# Nanobody variants against a DUF2277 domain-containing protein

This site on the DUF2277 domain-containing protein poses a mixed chemical problem. Proline-rich loops lie beside the acidic end of a helix, so a binder has to cover small nonpolar surfaces while accommodating carboxylates and exposed backbone that would otherwise bond with water.

Target sequence: MCRNIRTLHNFDPPATNDEVHAAALQYVRKVSGSTRPSAANQAVFDRAVEEIAHITRHLLEDLVTSAPPKDRETEAAKARARARAEVRYGRTG

Starting nanobody: QLQLVESGGGLVQAGGSMRLSCAASRNVINRLVGWHRQAPGKQRELVAKIYGGWPNYADSVKGRFTISRDNTKNTVYLQMNSLKVEDTAVYYCAAYSYSYGSWYWGQGTQVTVSS

Modelled complex:
Amino acid sequence: MCRNIRTLHNFDPPATNDEVHAAALQYVRKVSGSTRPSAANQAVFDRAVEEIAHITRHLLEDLVTSAPPKDRETEAAKARARARAEVRYGRTG
Amino acid sequence: QLQLVESGGGLVQAGGSMRLSCAASRNVINRLVGWHRQAPGKQRELVAKIYGGWPNYADSVKGRFTISRDNTKNTVYLQMNSLKVEDTAVYYCAAYSYSYGSWYWGQGTQVTVSS
């Protein structure tokens, strides 16, 4: 279960429906303790994901910032550099 | 639903100027908004976009076109200077919506540049 839901706001290109849904799904998995709900819990799980995605879209729509949009490739390159640094230091520890 | 209505198109001589307006039915202050165009027989292409006050332009219009907006009027502008015959197209206003998960499009306005 991933502990980090990545930032969605103020990216160019903007966050897609699938990215928002994926973030909502990660949240519901974490707080429910269930990666795969039982058949009995499937309906309530799916409803929670959709409701949280809906609220998240309203949040992203209404947030205000004066900061320049983040470039997706630039941010991906930063993430790759951090991952390489962590692997290198982990081997020396 | 977000609605977008373009105006300001028409006939203009090469070398001339024209300003397009796009009236939005709702506040677009932090939305990605832009102008696309479609010439006869060609695919629709991005012309200019503005996201949180930060404009970007297609190479073909840099230095000639300026995108801006007036958030108090919910209106987006495209100032087109030094127009060329190649700029002839239907121009569409577009705005991205997180709630819709896609772009909202206007109906388009014709710009015709004559030699």

All structures and outcomes here are computed predictions, and none has been tested by experiment. Residues are numbered sequentially along each chain, not by an antibody scheme, and every swap is in the binder.

In the starting design, binder residues R31, S97, Y98 and S99 converge on target E61, while L32, Y96 and Y98 surround target P14. In CDR2, K49 pairs with target D12, Y51 bonds to the backbone of target F11, and W54 lies along target A67, P68 and P69. Each variant is made from the current lead, initially this design, and compared with it.

## 1. N30H, W54V, S97K

This variant is predicted to bind far more weakly, and it has no reliable pose. The swaps alter N30 against target V64, shrink the ring covering target A67 to P69, and replace the serine bonded to target E61. Valine plausibly covers the prolines poorly, but the three effects cannot be separated.

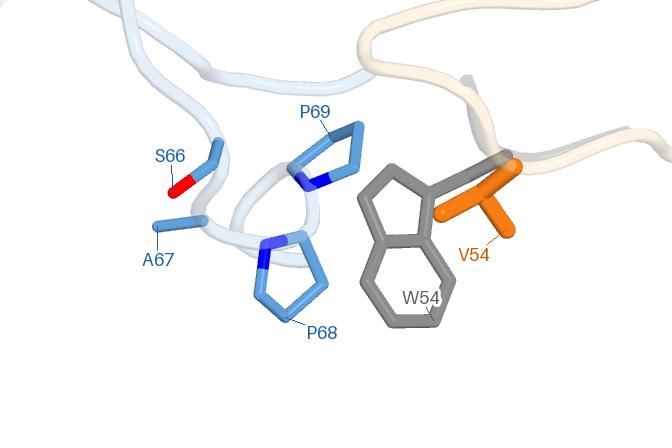
W54V overlaid on the earlier pose near target S66 to P69, with the old side chain gray, the new one orange and target residues blue. These views use one predicted model apiece and draw its polar contacts as dashes; the description keeps to bonds found in a majority of the models.

## 2. L32F

L32F leaves predicted binding about the same. Either side chain rests on target P14. Binder R31 gains hydrogen bonds to the target backbone and W103 reaches target P14, but N30 leaves target V64 and Y51 loses its bond to target F11. These changes may offset one another, and leucine stays.

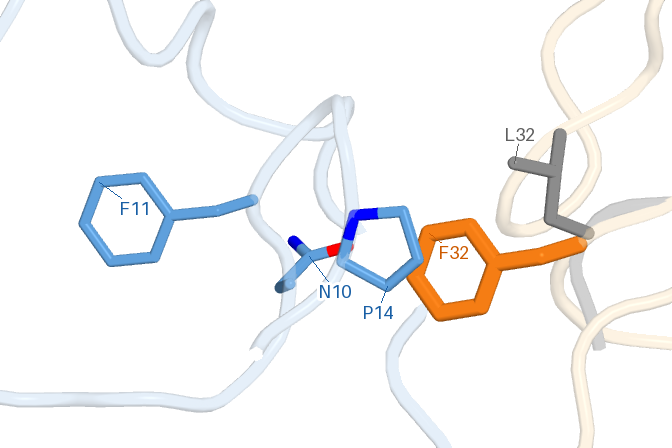
L32F beside target N10, F11 and P14.

## 3. S99V

With S99V, the nanobody is predicted to bind more tightly. Serine in this CDR3 position hydrogen-bonds to target E61 through both side chain and backbone, whereas valine lies against target R57, H58 and E61. Even charged helix residues offer nonpolar carbon, and covering it appears to be worth more than the serine's bonds. This variant becomes the current lead.

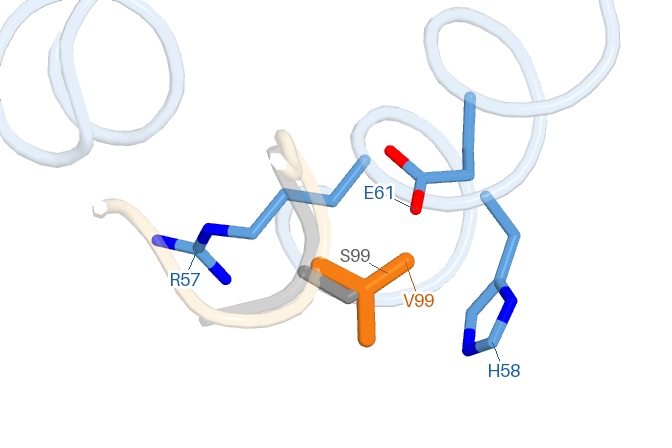
S99V beside target R57, H58 and E61.

## 4. R31L, Y96A, Y100R

These swaps are computed to be strongly unfavorable, leaving the binding pose uncertain. Leucine cannot reproduce the salt bridge from R31 to target E61. Alanine lacks both the ring that Y96 sets on target P14 and the hydroxyl that reaches the backbone of target A15. Y100 only grazes target N17, so the other two swaps are likelier causes.

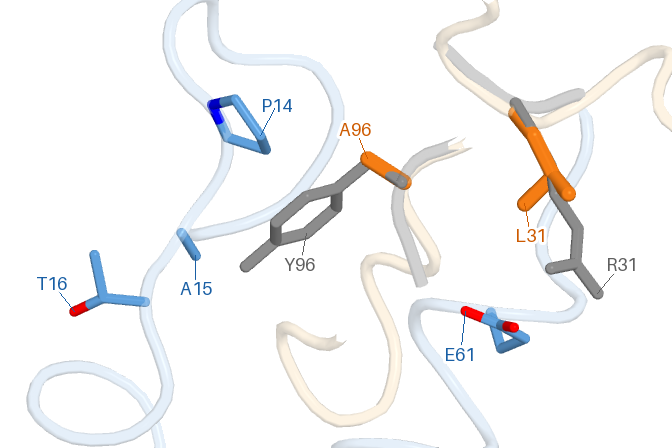
Y96A and R31L overlaid on the earlier pose near target P14, A15 and E61.

## 5. W54Y, Y98H, V99T

The combination is predicted to bind more weakly. Y54 still covers target P68 and P69 and adds a bond to the backbone of target S66. H98 keeps most of the tyrosine's contacts, and T99 hydrogen-bonds to target E61. Both lose their packing against target R57, however, suggesting that added polar bonds do not repay reduced nonpolar coverage.

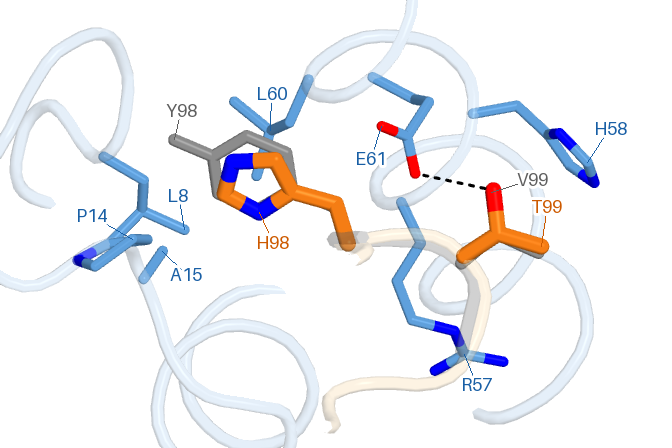
Y98H and V99T among target P14, A15, R57, H58, L60 and E61.

## 6. N30Y, Y51L, Y98W

Predicted binding is much weaker, with no dependable pose. Leucine gives up the hydroxyl and ring with which Y51 bonds to the backbone of target F11 and meets target D12 and P69. Tryptophan may crowd the space Y98 fills between target loop and helix, and Y30 adds bulk near target V64. Any of these could contribute.

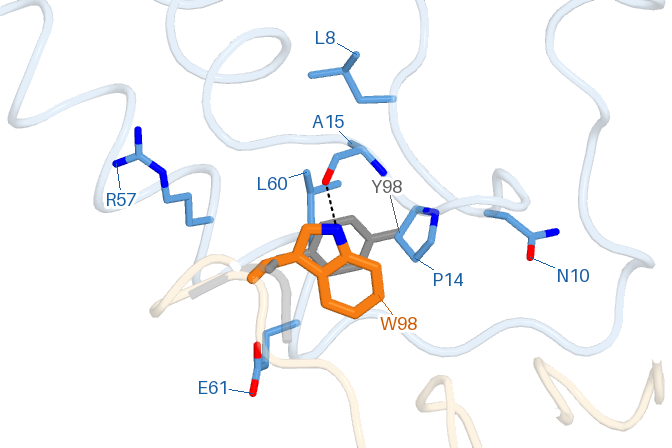
Y98W among target P14, A15, R57, L60 and E61.

## 7. N30W, S97Y, G101H

This set is computed to be highly unfavorable and yields no trustworthy placement. Three small residues become rings: N30 by target V64, S97 at target E61, and G101 at the fringe of target N17. Crowding or a changed CDR3 shape is plausible, since glycine permits backbone angles that histidine disfavors.

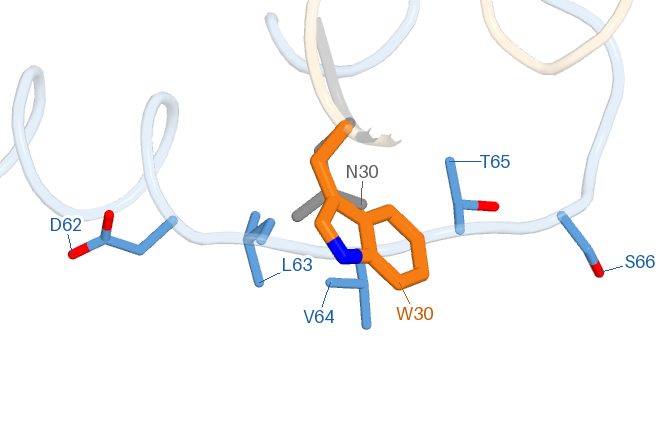
N30W overlaid on the earlier pose near target D62 to S66.

## 8. Y96R, S97I

The pair is predicted to bind far more weakly, and its pose is unresolved. Arginine replaces the ring on target P14, while isoleucine removes the hydroxyl bonded to target E61. Positive charge near an acidic site does not appear to substitute for these specific contacts.

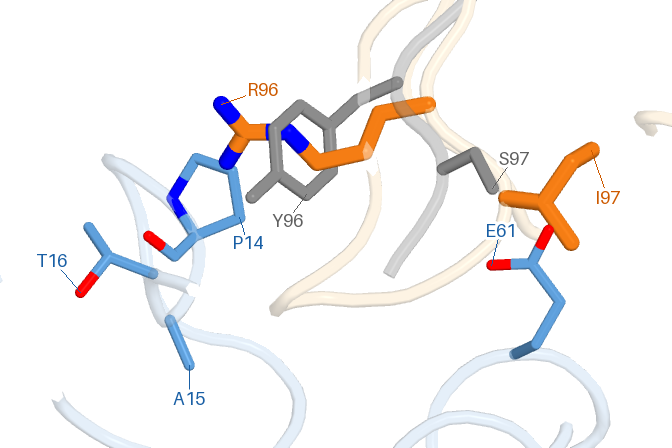
Y96R and S97I overlaid on the earlier pose near target P14, A15, T16 and E61.

## 9. W54F, N56R, S97Y

Together these swaps are computed to be unfavorable. F54 still covers the target prolines, but R56 finds no stable partner, where asparagine brushed target D12. Y97 leans on target E61 without the serine's hydrogen bond. That lost bond is a reasonable suspect, though no variant tests it alone.

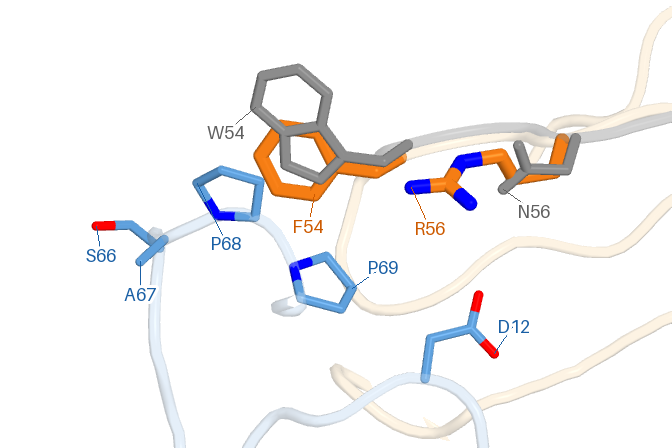
W54F and N56R near target D12 and S66 to P69.

## 10. S97D, Y98L

Much weaker binding is predicted, and no clear pose emerges. Aspartate puts a negative charge where serine bonded to target E61, which probably creates repulsion. Leucine also removes the aromatic ring spanning target P14, A15, R57 and L60, so the cost may be shared.

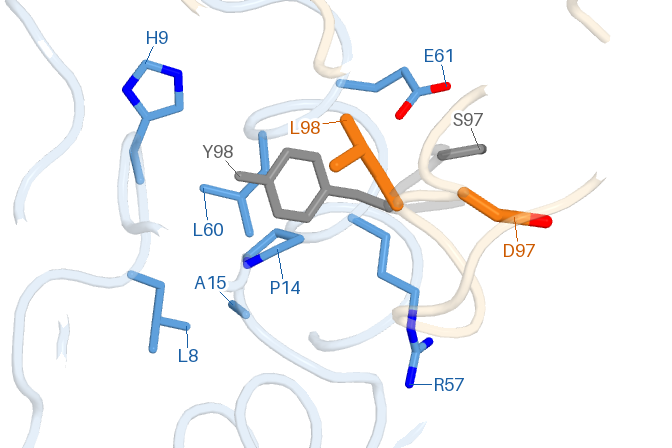
Y98L and S97D overlaid on the earlier pose near target P14, A15, R57, L60 and E61.

## 11. G52N, N56K

This CDR2 pair is predicted to bind more tightly. Where glycine had no lasting contact, N52 hydrogen-bonds to target N10 and rests against target T65. K56 turns a glancing approach to target D12 into a salt bridge.

Elsewhere, binder R31 and W54 gain bonds to the backbone of target E61 and S66 respectively, although V99 loses target R57. Both swaps supply complementary polar partners, and either may account for the gain. They join S99V in the current lead.

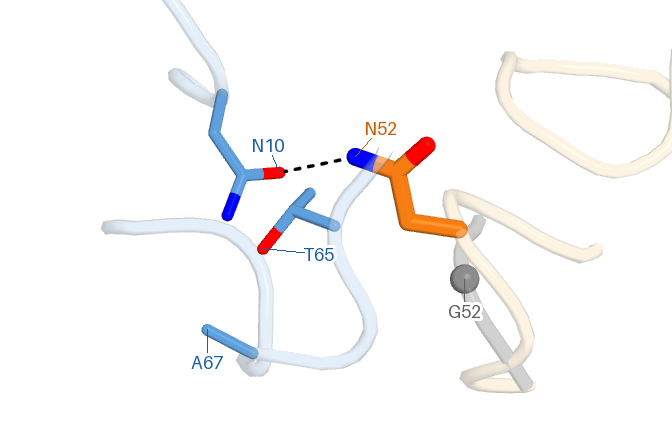
G52N beside target N10, T65 and A67.

## 12. R31Y

On its own, R31Y is computed to be strongly unfavorable. Arginine engages target E61 through a salt bridge, packing and a bond to its backbone, while tyrosine hardly reaches it. Binder W54 also loses its bond to target S66. A rigid ring seems unable to deliver a hydrogen-bond donor where the flexible arginine does.

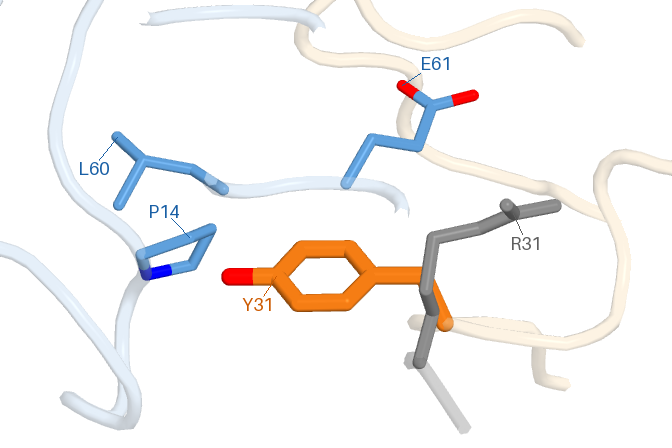
R31Y near target P14, L60 and E61.

## 13. N30P, Y98L

The variant is predicted to bind more weakly. Position 30 has no persistent contact before or after. L98 keeps the backbone bond to target E61 but leaves target P14, touching target T16, N17 and V20 among others. Losing the ring on the target proline may be the cost, or P30 may strain CDR1.

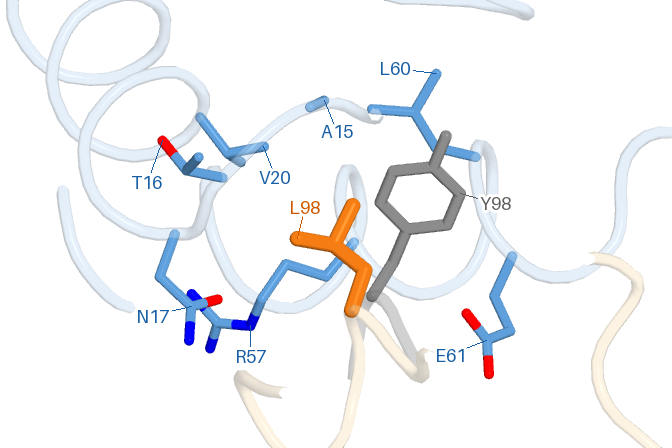
Y98L among target A15, T16, N17, V20, R57, L60 and E61.

## 14. N30H, Y98H, G101D

Here predicted binding is far weaker. H98 bonds to the backbone of target A15 but no longer covers target P14. H30 merely skims target V64, and D101 loses glycine's faint contact with target N17. The uncovered proline and an added acid near an acidic site may both matter, though the contacts do not fully explain so large a loss.

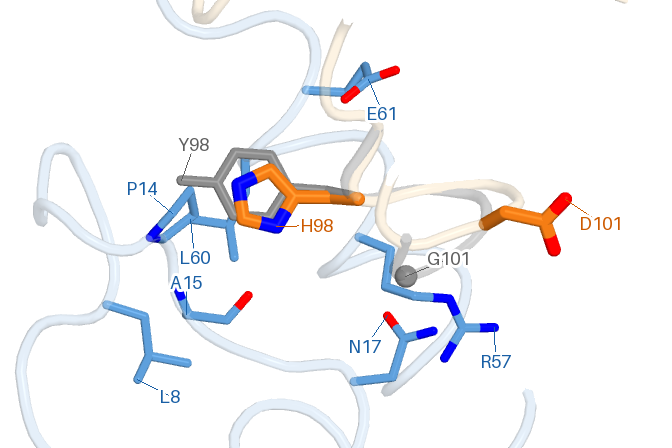
Y98H and G101D near target P14, A15, N17, R57, L60 and E61.

## 15. Y98D

Y98D alone is predicted to bind much more weakly, with no credible pose. Tyrosine bridges target P14 and A15 on the loop and target L60 and E61 on the helix. Aspartate is probably too short and polar for this space, and it brings a like charge close to target E61.

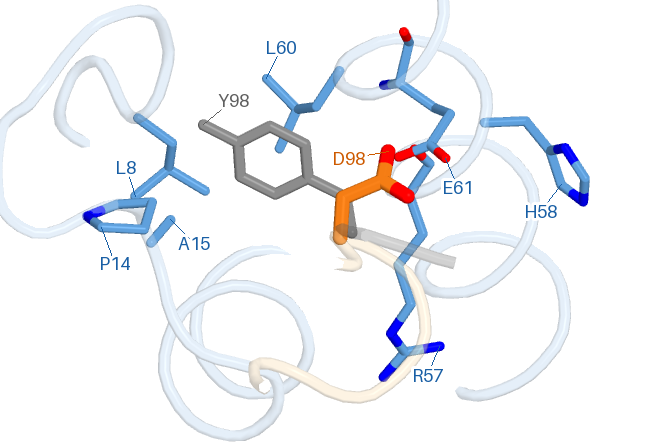
Y98D overlaid on the earlier pose near target P14, A15, R57, L60 and E61.

## 16. Y96V

This single swap is computed to be highly unfavorable, and the binder cannot be placed with confidence. Tyrosine covers target P14 and bonds to the backbone of target A15. Valine is nonpolar but short and branched, which suggests that the position needs reach and a broad face as well as hydrophobicity.

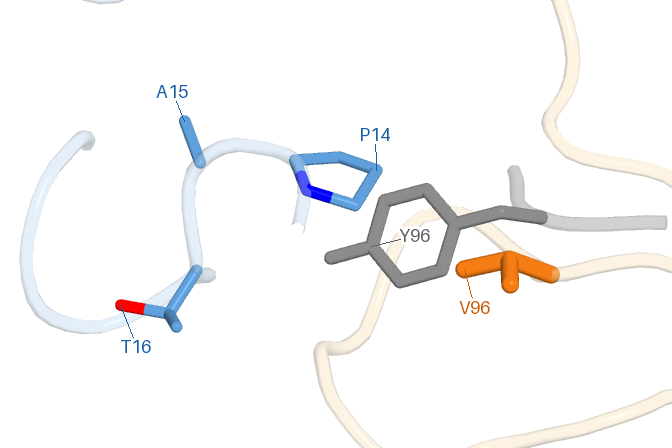
Y96V near target P14, A15 and T16.

## 17. R31Q, Y96W, Y100Q

Tighter binding is predicted for this variant. Q31 gives up the salt bridge to target E61 but hydrogen-bonds to target H9 and the backbone of target L60, E61 and L63. An amide suits the end of a helix, where carbonyls lack their usual partners.

W96 keeps an aromatic face on target P14 without the bond to target A15. Q100 bonds through its backbone to target N17, which tyrosine only grazed. No swap can be credited separately, and all three enter the current lead.

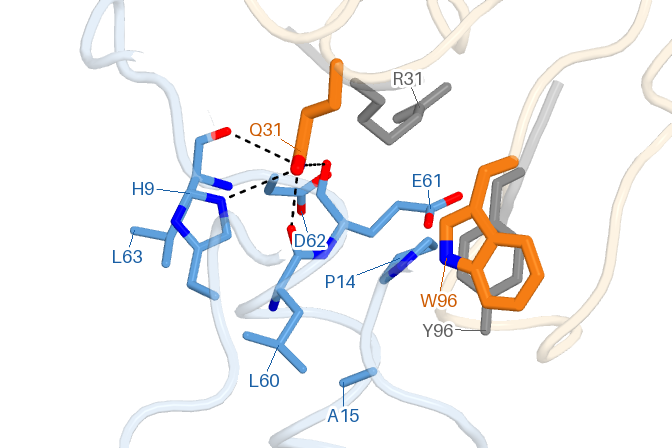
R31Q and Y96W near target H9, P14, A15 and L60 to L63.

## 18. W54Y, Y98H, V99R

These swaps are computed to be strongly unfavorable. R99 keeps valine's packing on target H58 and E61 and adds a salt bridge to target D62, but loses the backbone bond to target E61. Y54 gives up target S66 and A67, H98 largely preserves the tyrosine's contacts, and binder Q31 loses target H9. The new charge pair apparently cannot offset smaller rings and lost bonds, so the current lead stands.

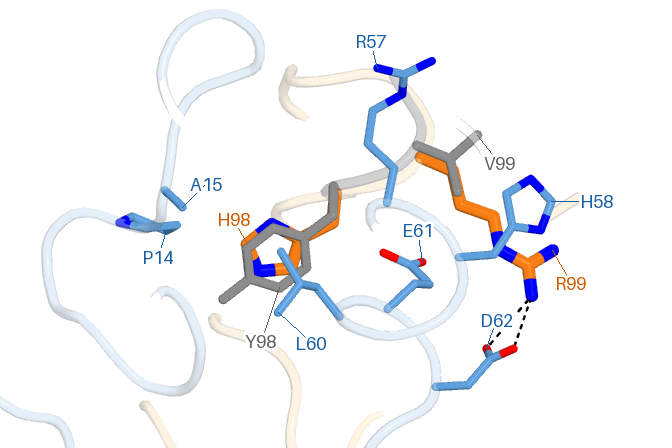
Y98H and V99R near target P14, A15, H58, L60, E61 and D62.

## The best design

The best design is variant 17, which carries R31Q, G52N, N56K, Y96W, S99V and Y100Q. It is predicted to bind far more tightly than the starting nanobody.

Final sequence: QLQLVESGGGLVQAGGSMRLSCAASRNVINQLVGWHRQAPGKQRELVAKIYNGWPKYADSVKGRFTISRDNTKNTVYLQMNSLKVEDTAVYYCAAWSYVQGSWYWGQGTQVTVSS

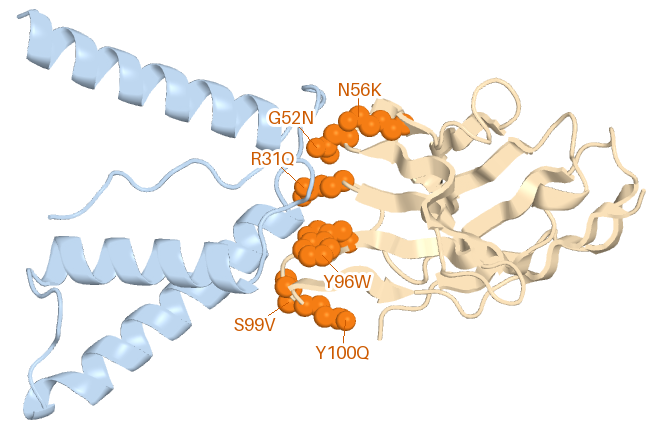
The final complex, with the target pale blue, the binder pale orange and side chains that differ from the start as orange spheres.

## What this target wants from a binder

The predictions favor large aromatic side chains around target P14: tyrosine or tryptophan at binder position 96, and tyrosine at 98. Position 32 accepts leucine or phenylalanine about equally.

Along the helix bearing target E61, they favor a flexible hydrogen-bond donor at binder position 31 and a compact nonpolar residue, valine, at 99. The salt bridge from position 31 appears dispensable when glutamine bonds to the target backbone. Serine is the safest choice at 97, although its replacements appear only alongside other swaps.

In CDR2, the favored arrangement has K49 and K56 paired with target D12, N52 bonded to target N10, Y51 bonded to the backbone of target F11, and W54 spread over target A67 to P69. Support for these comes from modelled contacts and combined swaps.

The predictions argue most directly against tyrosine at binder position 31, valine at 96 and aspartate at 98. More tentatively, they disfavor other acids in CDR3, bulk at 97 and smaller side chains at 54.